# Minibinder interface review: an MmcQ-like protein

The target is an MmcQ-like protein from Bacteroidota.

Target sequence: MDIGFFREYCLSKAGTSEETPFDANTLCFKVGGKIFAIIDIELFESVNLKCEPEYAVELREQYSAIVPGFHMNKKHWNTVTFNKGLSDRFVLELVDHSYNLVFQSLPKKVKGTISLS

Starting binder: MSVKEELKNALKKLKEQGADIEEYFEVIKRFVNESSPGQFKELEQGLEEVENPHDRRLFLRMFKSLVEKRLAQ

All structures and outcomes here are computed predictions, and none has been tested experimentally.

## Helices 2 and 4 and the face around target F22

The first round makes R57M in the binder's helix 4. What it does to predicted binding, relative to the starting design, is essentially nothing. Neither arginine nor methionine holds a steady contact with the target in this pose, so the charge probably has little to contribute. R57 stays.

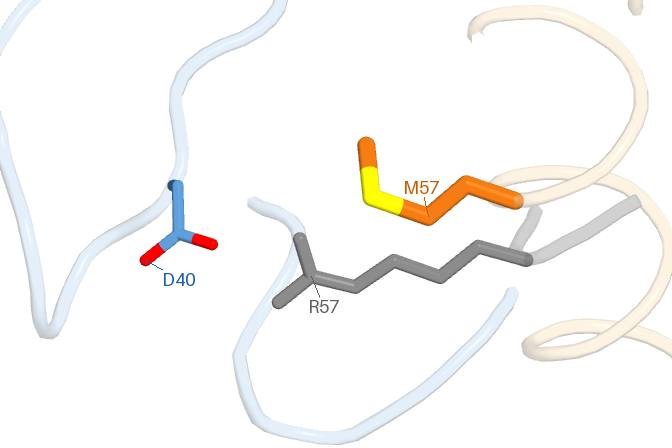
R57M near target D40, with the old side chain gray, the new one orange and target residues blue, as throughout the close-ups. Here and below, any dashes link polar atoms that lie close in one sampled model; a bond that most other predictions lack is treated as absent in the text.

The next round combines D20N, F25Y and D55S. The predicted outcome for engagement of the target is an improvement. In the binder's loop before helix 2, D20 forms a salt bridge with target K50 and a hydrogen bond to target W77; N20 instead lies against target M72 and hydrogen-bonds to the backbone of target N73. Y25, in helix 2, keeps the phenylalanine's contact with target F22. In helix 4, D55 bonds to the backbone of target H71 and M72, whereas S55 touches and hydrogen-bonds to H71 itself.

The pose also shifts. Binder I21 leaves target F70 and W77 and gains a backbone-to-backbone hydrogen bond with target H71. Binder E22 trades its bond to target I35 for contact with target F22, and binder R57 reaches target L43. Neutral polar groups may be easier to bury here than carboxylates, but no mutation can be credited alone. This variant becomes the incumbent.

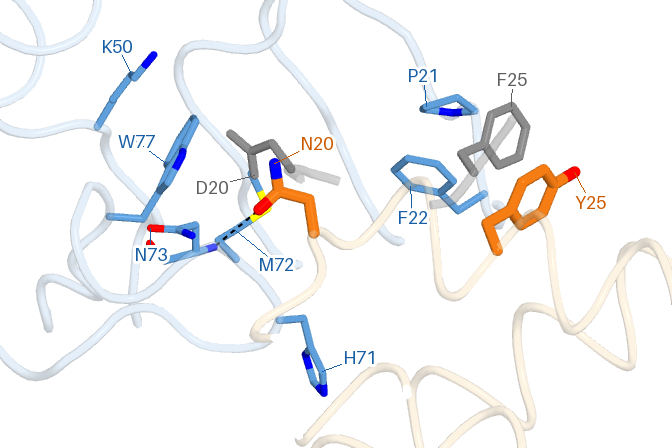
D20N and F25Y with target P21, F22, K50, H71, M72, N73 and W77.

Then come N20R, E22I and Y25F. For the binder in complex with the target, this set is predicted to be strongly affinity-reducing. The variant cannot be placed reliably, so only the old contacts offer clues. A long, charged arginine may not fit where N20 meets target M72 and N73, and the other mutations alter helix 2 residues that touch target F22. The incumbent stands.

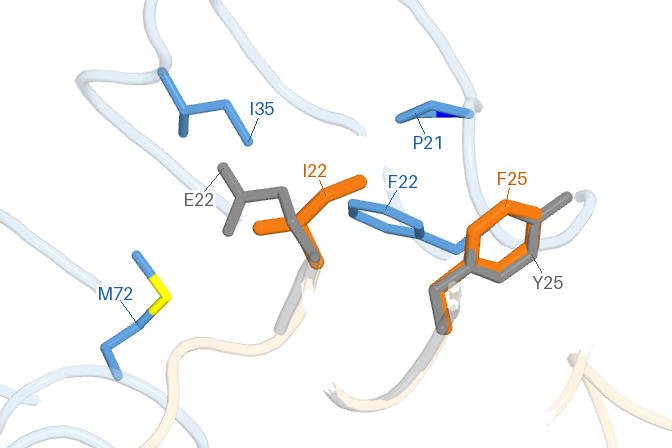
E22I and Y25F, overlaid on the incumbent's pose, with target P21, F22, I35 and M72.

What the following variant, I21L, Y25E, R57E and L58K, does to modelled binding is reduce it sharply. No dependable pose emerges. In the incumbent, binder I21 and Y25 cover target F22, binder L58 rests against target H71, and binder R57 pairs with target D40. The variant puts charges into nonpolar contacts and turns that ion pair into a likely repulsion. Any of these could be costly, and none is kept.

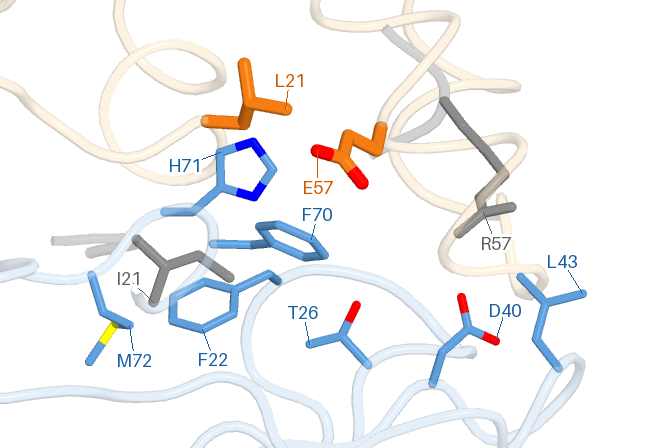
I21L and R57E, overlaid on the incumbent's pose, with target F22, T26, D40, L43, F70, H71 and M72.

The computed outcome of S65A, further along helix 4, is no real change. Serine and alanine both only graze target F22, which suggests that the hydroxyl matters little in this pose. S65 is retained.

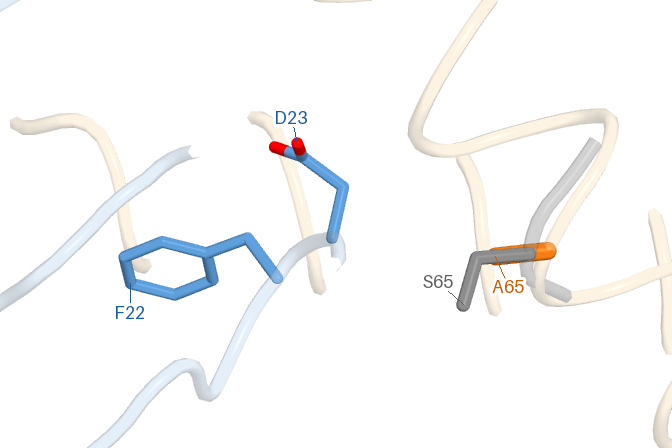
S65A beside target F22 and D23.

Y24S, Y25L and M62V together are predicted to lower affinity greatly. The complex becomes too uncertain to read. Binder Y24 normally sits against target H71, while binder Y25 and M62 meet target F22 from helices 2 and 4. Every replacement is smaller, plausibly leaving those rings poorly covered. The incumbent is unchanged.

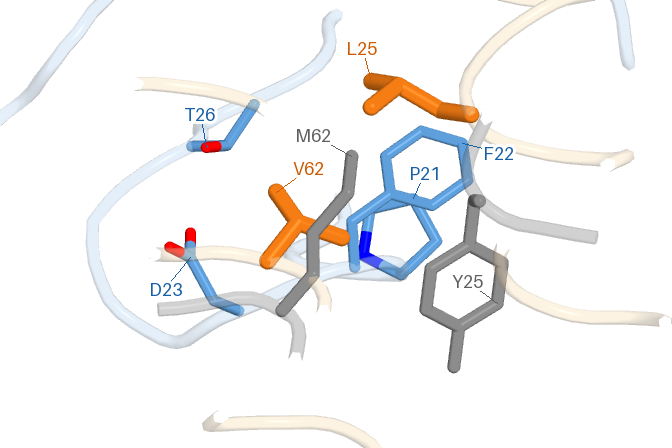
M62V and Y25L with target P21, F22, D23 and T26.

## The target's F70–N73 loop and the acidic patch at D23 and D40

What N52E does to predicted binding is improve it. In the loop leading into helix 4, binder N52 has no steady partner, but the longer glutamate lies against target F70. Elsewhere, the backbones of binder G18 and A19 gain hydrogen bonds to target N73, and binder I21 settles against target H71. Binder S55 loses some contact with that histidine, and binder R57 loses its salt bridge to target D40. The benefit may come from added reach and a better seat along the target loop, since E52 makes no salt bridge with the target. N52E joins the incumbent.

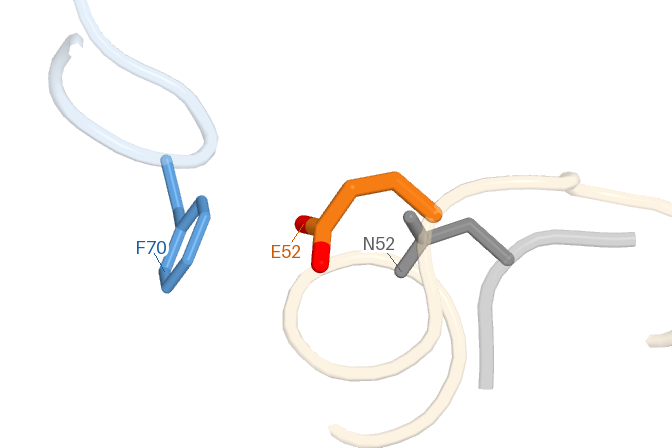
N52E beside target F70.

The modelled outcome of L58T, in helix 4, is a large loss. Binder L58 contacts target T26 and H71, and with threonine there the binder has no reliable placement. A shorter, more polar side chain that is less favorable in a helix may fill this space poorly, at least among these neighbors. L58 stays for this round.

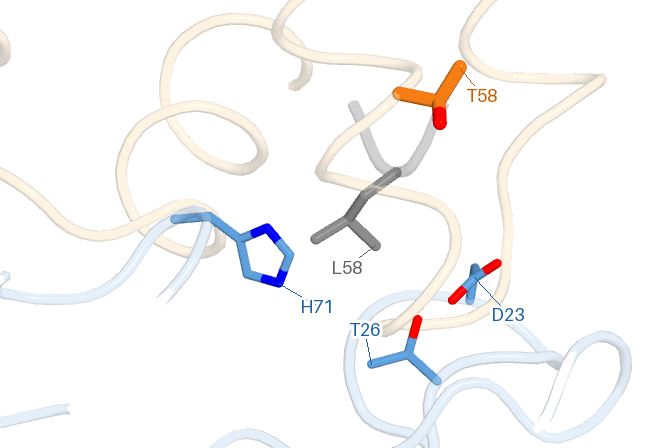
L58T, overlaid on the incumbent's pose, with target D23, T26 and H71.

The set Y24V, L58Q, R61D and S65K is computed to be strongly affinity-reducing. Again the pose is unresolved. Binder R61, in helix 4, forms salt bridges with target D23 and D40, so an aspartate would face like charges. The variant also removes the binder's Y24 ring and L58 side chain from target H71 and adds a long lysine near target F22. The charge reversal is a natural suspect, but it is not isolated. The set is dropped.

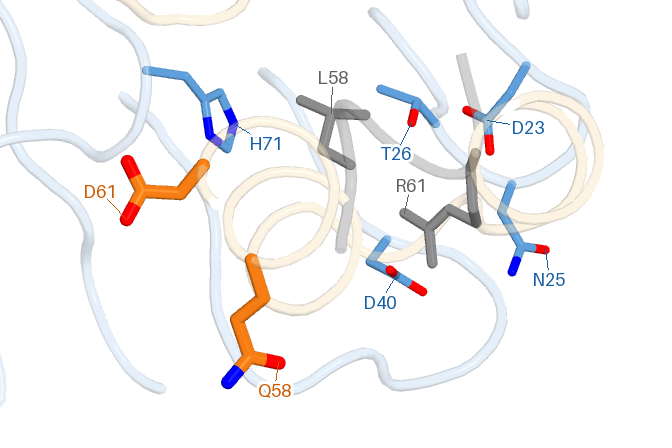
R61D and L58Q, overlaid on the incumbent's pose, with target D23, N25, T26, D40 and H71.

## Helix 1 and the edges of the interface

What N9Q does to expected binding is essentially nothing. Neither amide engages the target from this helix 1 position. Binder R57 regains target D40, and binder R61 exchanges target D23 for E42, suggesting that these arginines can switch acidic partners at little cost. N9 remains.

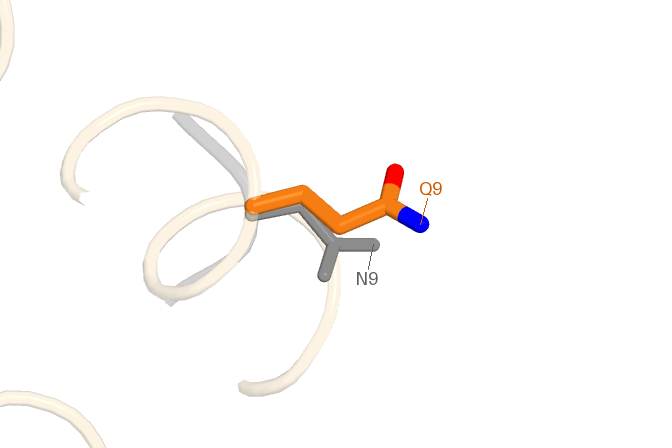
N9Q, with no target residue close enough to be drawn.

For N20Y, E52N, R57F and R61M, the predicted outcome is a steep loss of engagement. The variant yields no trustworthy pose. It replaces the small amide beside target N73 with a bulky ring, undoes the extension toward target F70, and puts hydrophobic groups in place of the arginines facing target D23 and D40. Those acids may be left without partners, though the causes cannot be separated. The incumbent holds.

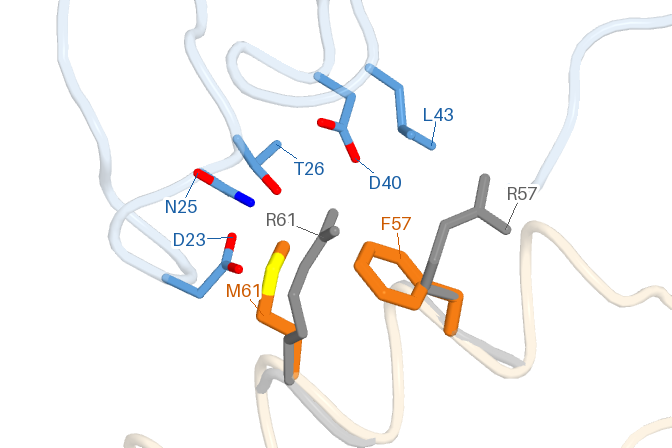
R61M and R57F, overlaid on the incumbent's pose, with target D23, N25, T26, D40 and L43.

R57W alone is predicted to be a strongly affinity-reducing mutation. Where arginine only brushes target D40 and L43, tryptophan presses against both. Meanwhile binder A19 loses its backbone bond to target N73, and binder E52 loses target F70. The rigid indole may lever the binder away from that loop, something the flexible methionine tolerated in the starting design would be less likely to do. Extra local contact does not pay here, and R57 stays.

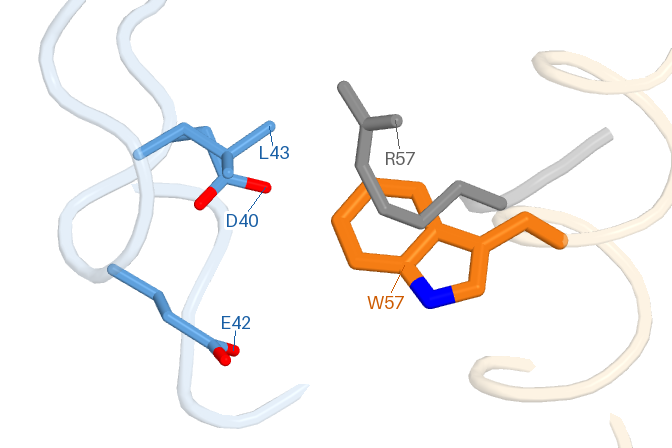
R57W with target D40, E42 and L43.

## Side chains around target H71 and F22

What N20D, E52D, H54R and L58F do to modelled binding is reduce it severely. Binder D20 only skims target M72, N73 and W77, without asparagine's hydrogen bond, and the shorter D52 scarcely reaches target F70. In helix 4, R54 keeps the histidine's contact with target F70, while F58 adds target F22 to the leucine's partners. Binder R57 regains target D40 and binder S65 meets target D23, but binder I21 loses its backbone bond to target H71. As with R57W, gains along helix 4 accompany a looser hold on the target loop, which may explain the result. Nothing is carried forward.

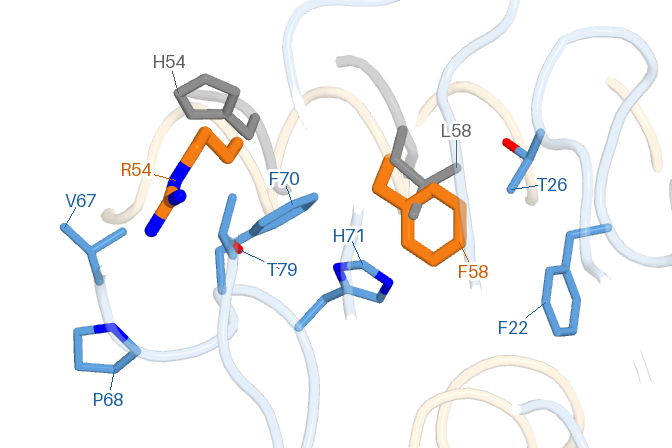
L58F and H54R with target F22, T26, V67, P68, F70, H71 and T79.

The next round combines Y24F, V27A, G46A and L58T. Its predicted outcome for engagement of the target is an improvement. Binder F24 keeps the tyrosine's contact with target H71, and T58 keeps that histidine while releasing target T26. Binder S55 now lies against target H71 and bonds to its backbone. Positions 27 and 46, in binder helices 2 and 3, have no steady target contact before or after.

L58T alone was a large predicted loss, so its effect evidently depends on its companions. The alanines may adjust the helical bundle, and the lost hydroxyl at 24 may ease the fit, but the contacts do not reveal what accommodates the threonine. The whole set enters the incumbent.

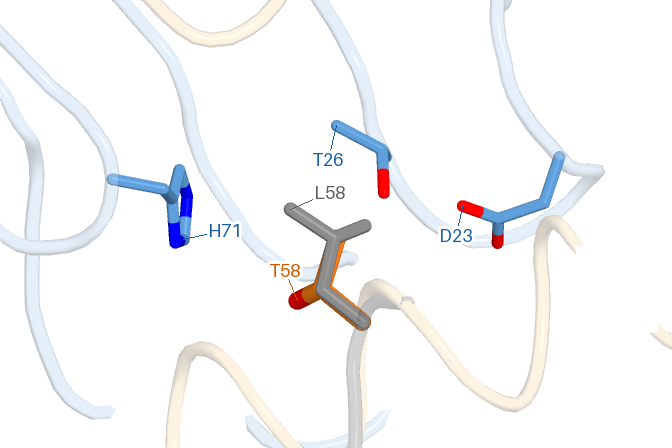
L58T with target D23, T26 and H71.

F24L, Y25F, H54N and R57L are together expected to cut affinity greatly. The binder has no well-defined position. These mutations remove the binder rings that meet target H71 and F70, strip the hydroxyl from the tyrosine at target F22, and shorten the side chain reaching target L43. Lost ring contacts are one possible cause. The set is discarded.

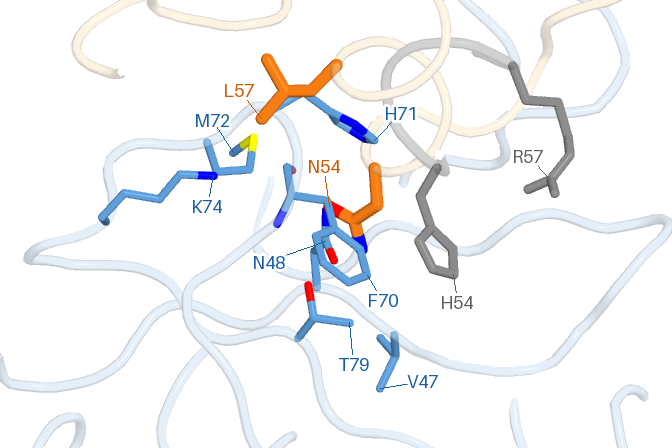
H54N and R57L, overlaid on the incumbent's pose, with target V47, N48, F70, H71, M72, K74 and T79.

What F24I, E52V and M62L do to computed binding is weaken it drastically. No credible pose remains. Branched aliphatic groups replace the ring at target H71, the long glutamate at target F70 and the flexible methionine at target F22. All are hydrophobic, so shape and reach may matter more than hydrophobicity alone. The incumbent stays.

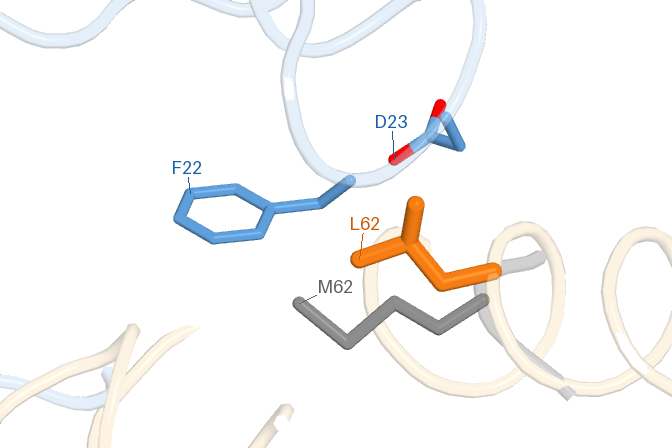
M62L, overlaid on the incumbent's pose, with target F22 and D23.

The predicted outcome of A19Y, Y25F, T58S and S65V is a large loss. The variant's placement is uncertain. Tyrosine may crowd the loop where binder A19 bonds to the backbone of target N73, serine offers target H71 less surface than threonine, and the other mutations alter side chains near target F22. None is adopted.

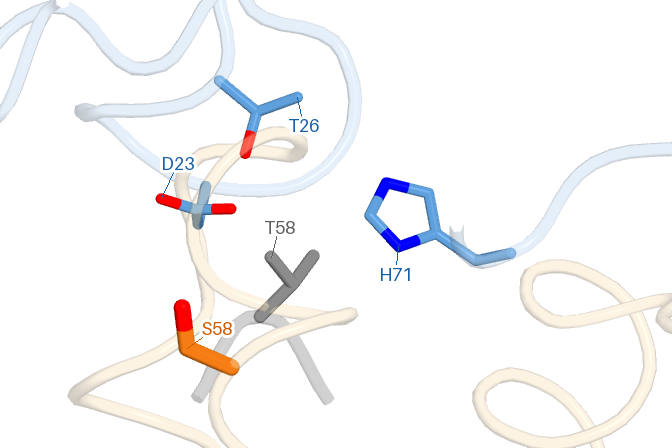
T58S, overlaid on the incumbent's pose, with target D23, T26 and H71.

For the complex, G18Y, N20L and Y25M are predicted to be strongly affinity-reducing. The model again fails to settle on a pose. Binder G18 may allow a backbone shape that tyrosine resists, leucine lacks the amide of binder N20 for bonding to target N73, and methionine removes a ring from target F22. The incumbent is retained.

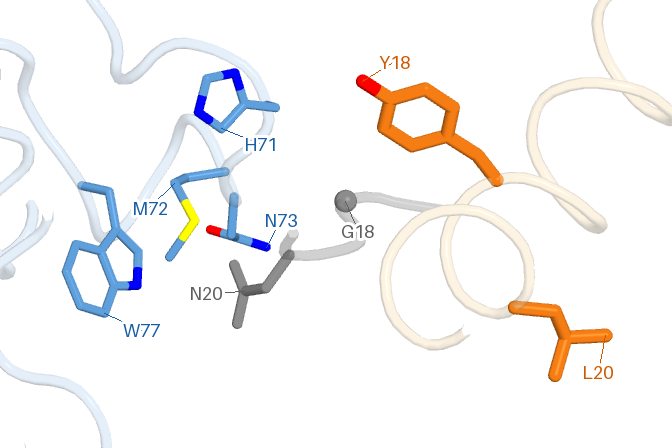
N20L and G18Y, overlaid on the incumbent's pose, with target H71, M72, N73 and W77.

## The resulting interface

The best design overall carries D20N, Y24F, F25Y, V27A, G46A, N52E, D55S and L58T. It is predicted to bind far better than the start, with a confidently modelled interface.

Final binder: MSVKEELKNALKKLKEQGANIEEFYEAIKRFVNESSPGQFKELEQALEEVEEPHSRRTFLRMFKSLVEKRLAQ

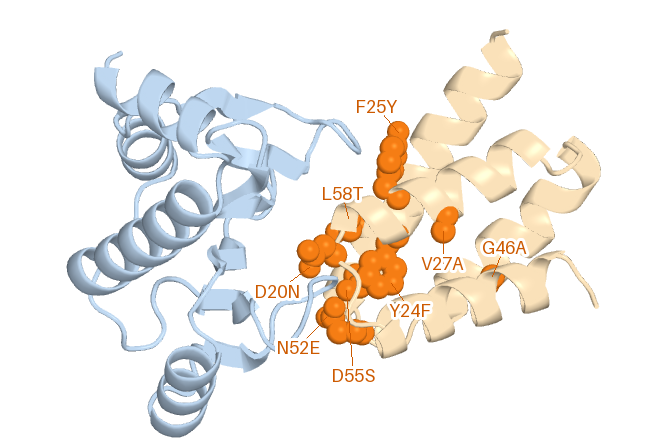
The whole final complex, with the target pale blue, the binder pale orange and side chains that differ from the start as orange spheres.

The predictions favor a close fit along the target's F70–N73 loop. Binder G18, A19 and N20 hydrogen-bond to target N73, and small, neutral residues appear to suit that stretch. Target H71 takes a backbone bond from binder I21 and is surrounded by the aromatic F24 and F59 and the small hydroxyl-bearing S55 and T58. Threonine is favored only alongside its companion mutations. Target F70 is met by the ring of binder H54 and the long side chain of E52.

Target F22 favors broad, mostly nonpolar cover from binder I21, Y25 and M62, with E22 alongside. Every variant replacing Y25 fares much worse in prediction, though always with other mutations present. The acids at target D23 and D40 favor a positive partner, supplied by binder R61, which also hydrogen-bonds to target T26. Binder positions 9 and 65 tolerate the conservative swaps tried.

The predictions argue against tryptophan at binder 57 and, less specifically because the mutations came in groups, against bulk at 18–20, charges at 25 and 58, loss of the ring at 24, and removal of the positive charge at 61. They do not favor extra contact on helix 4 when it costs backbone hydrogen bonds to the target loop.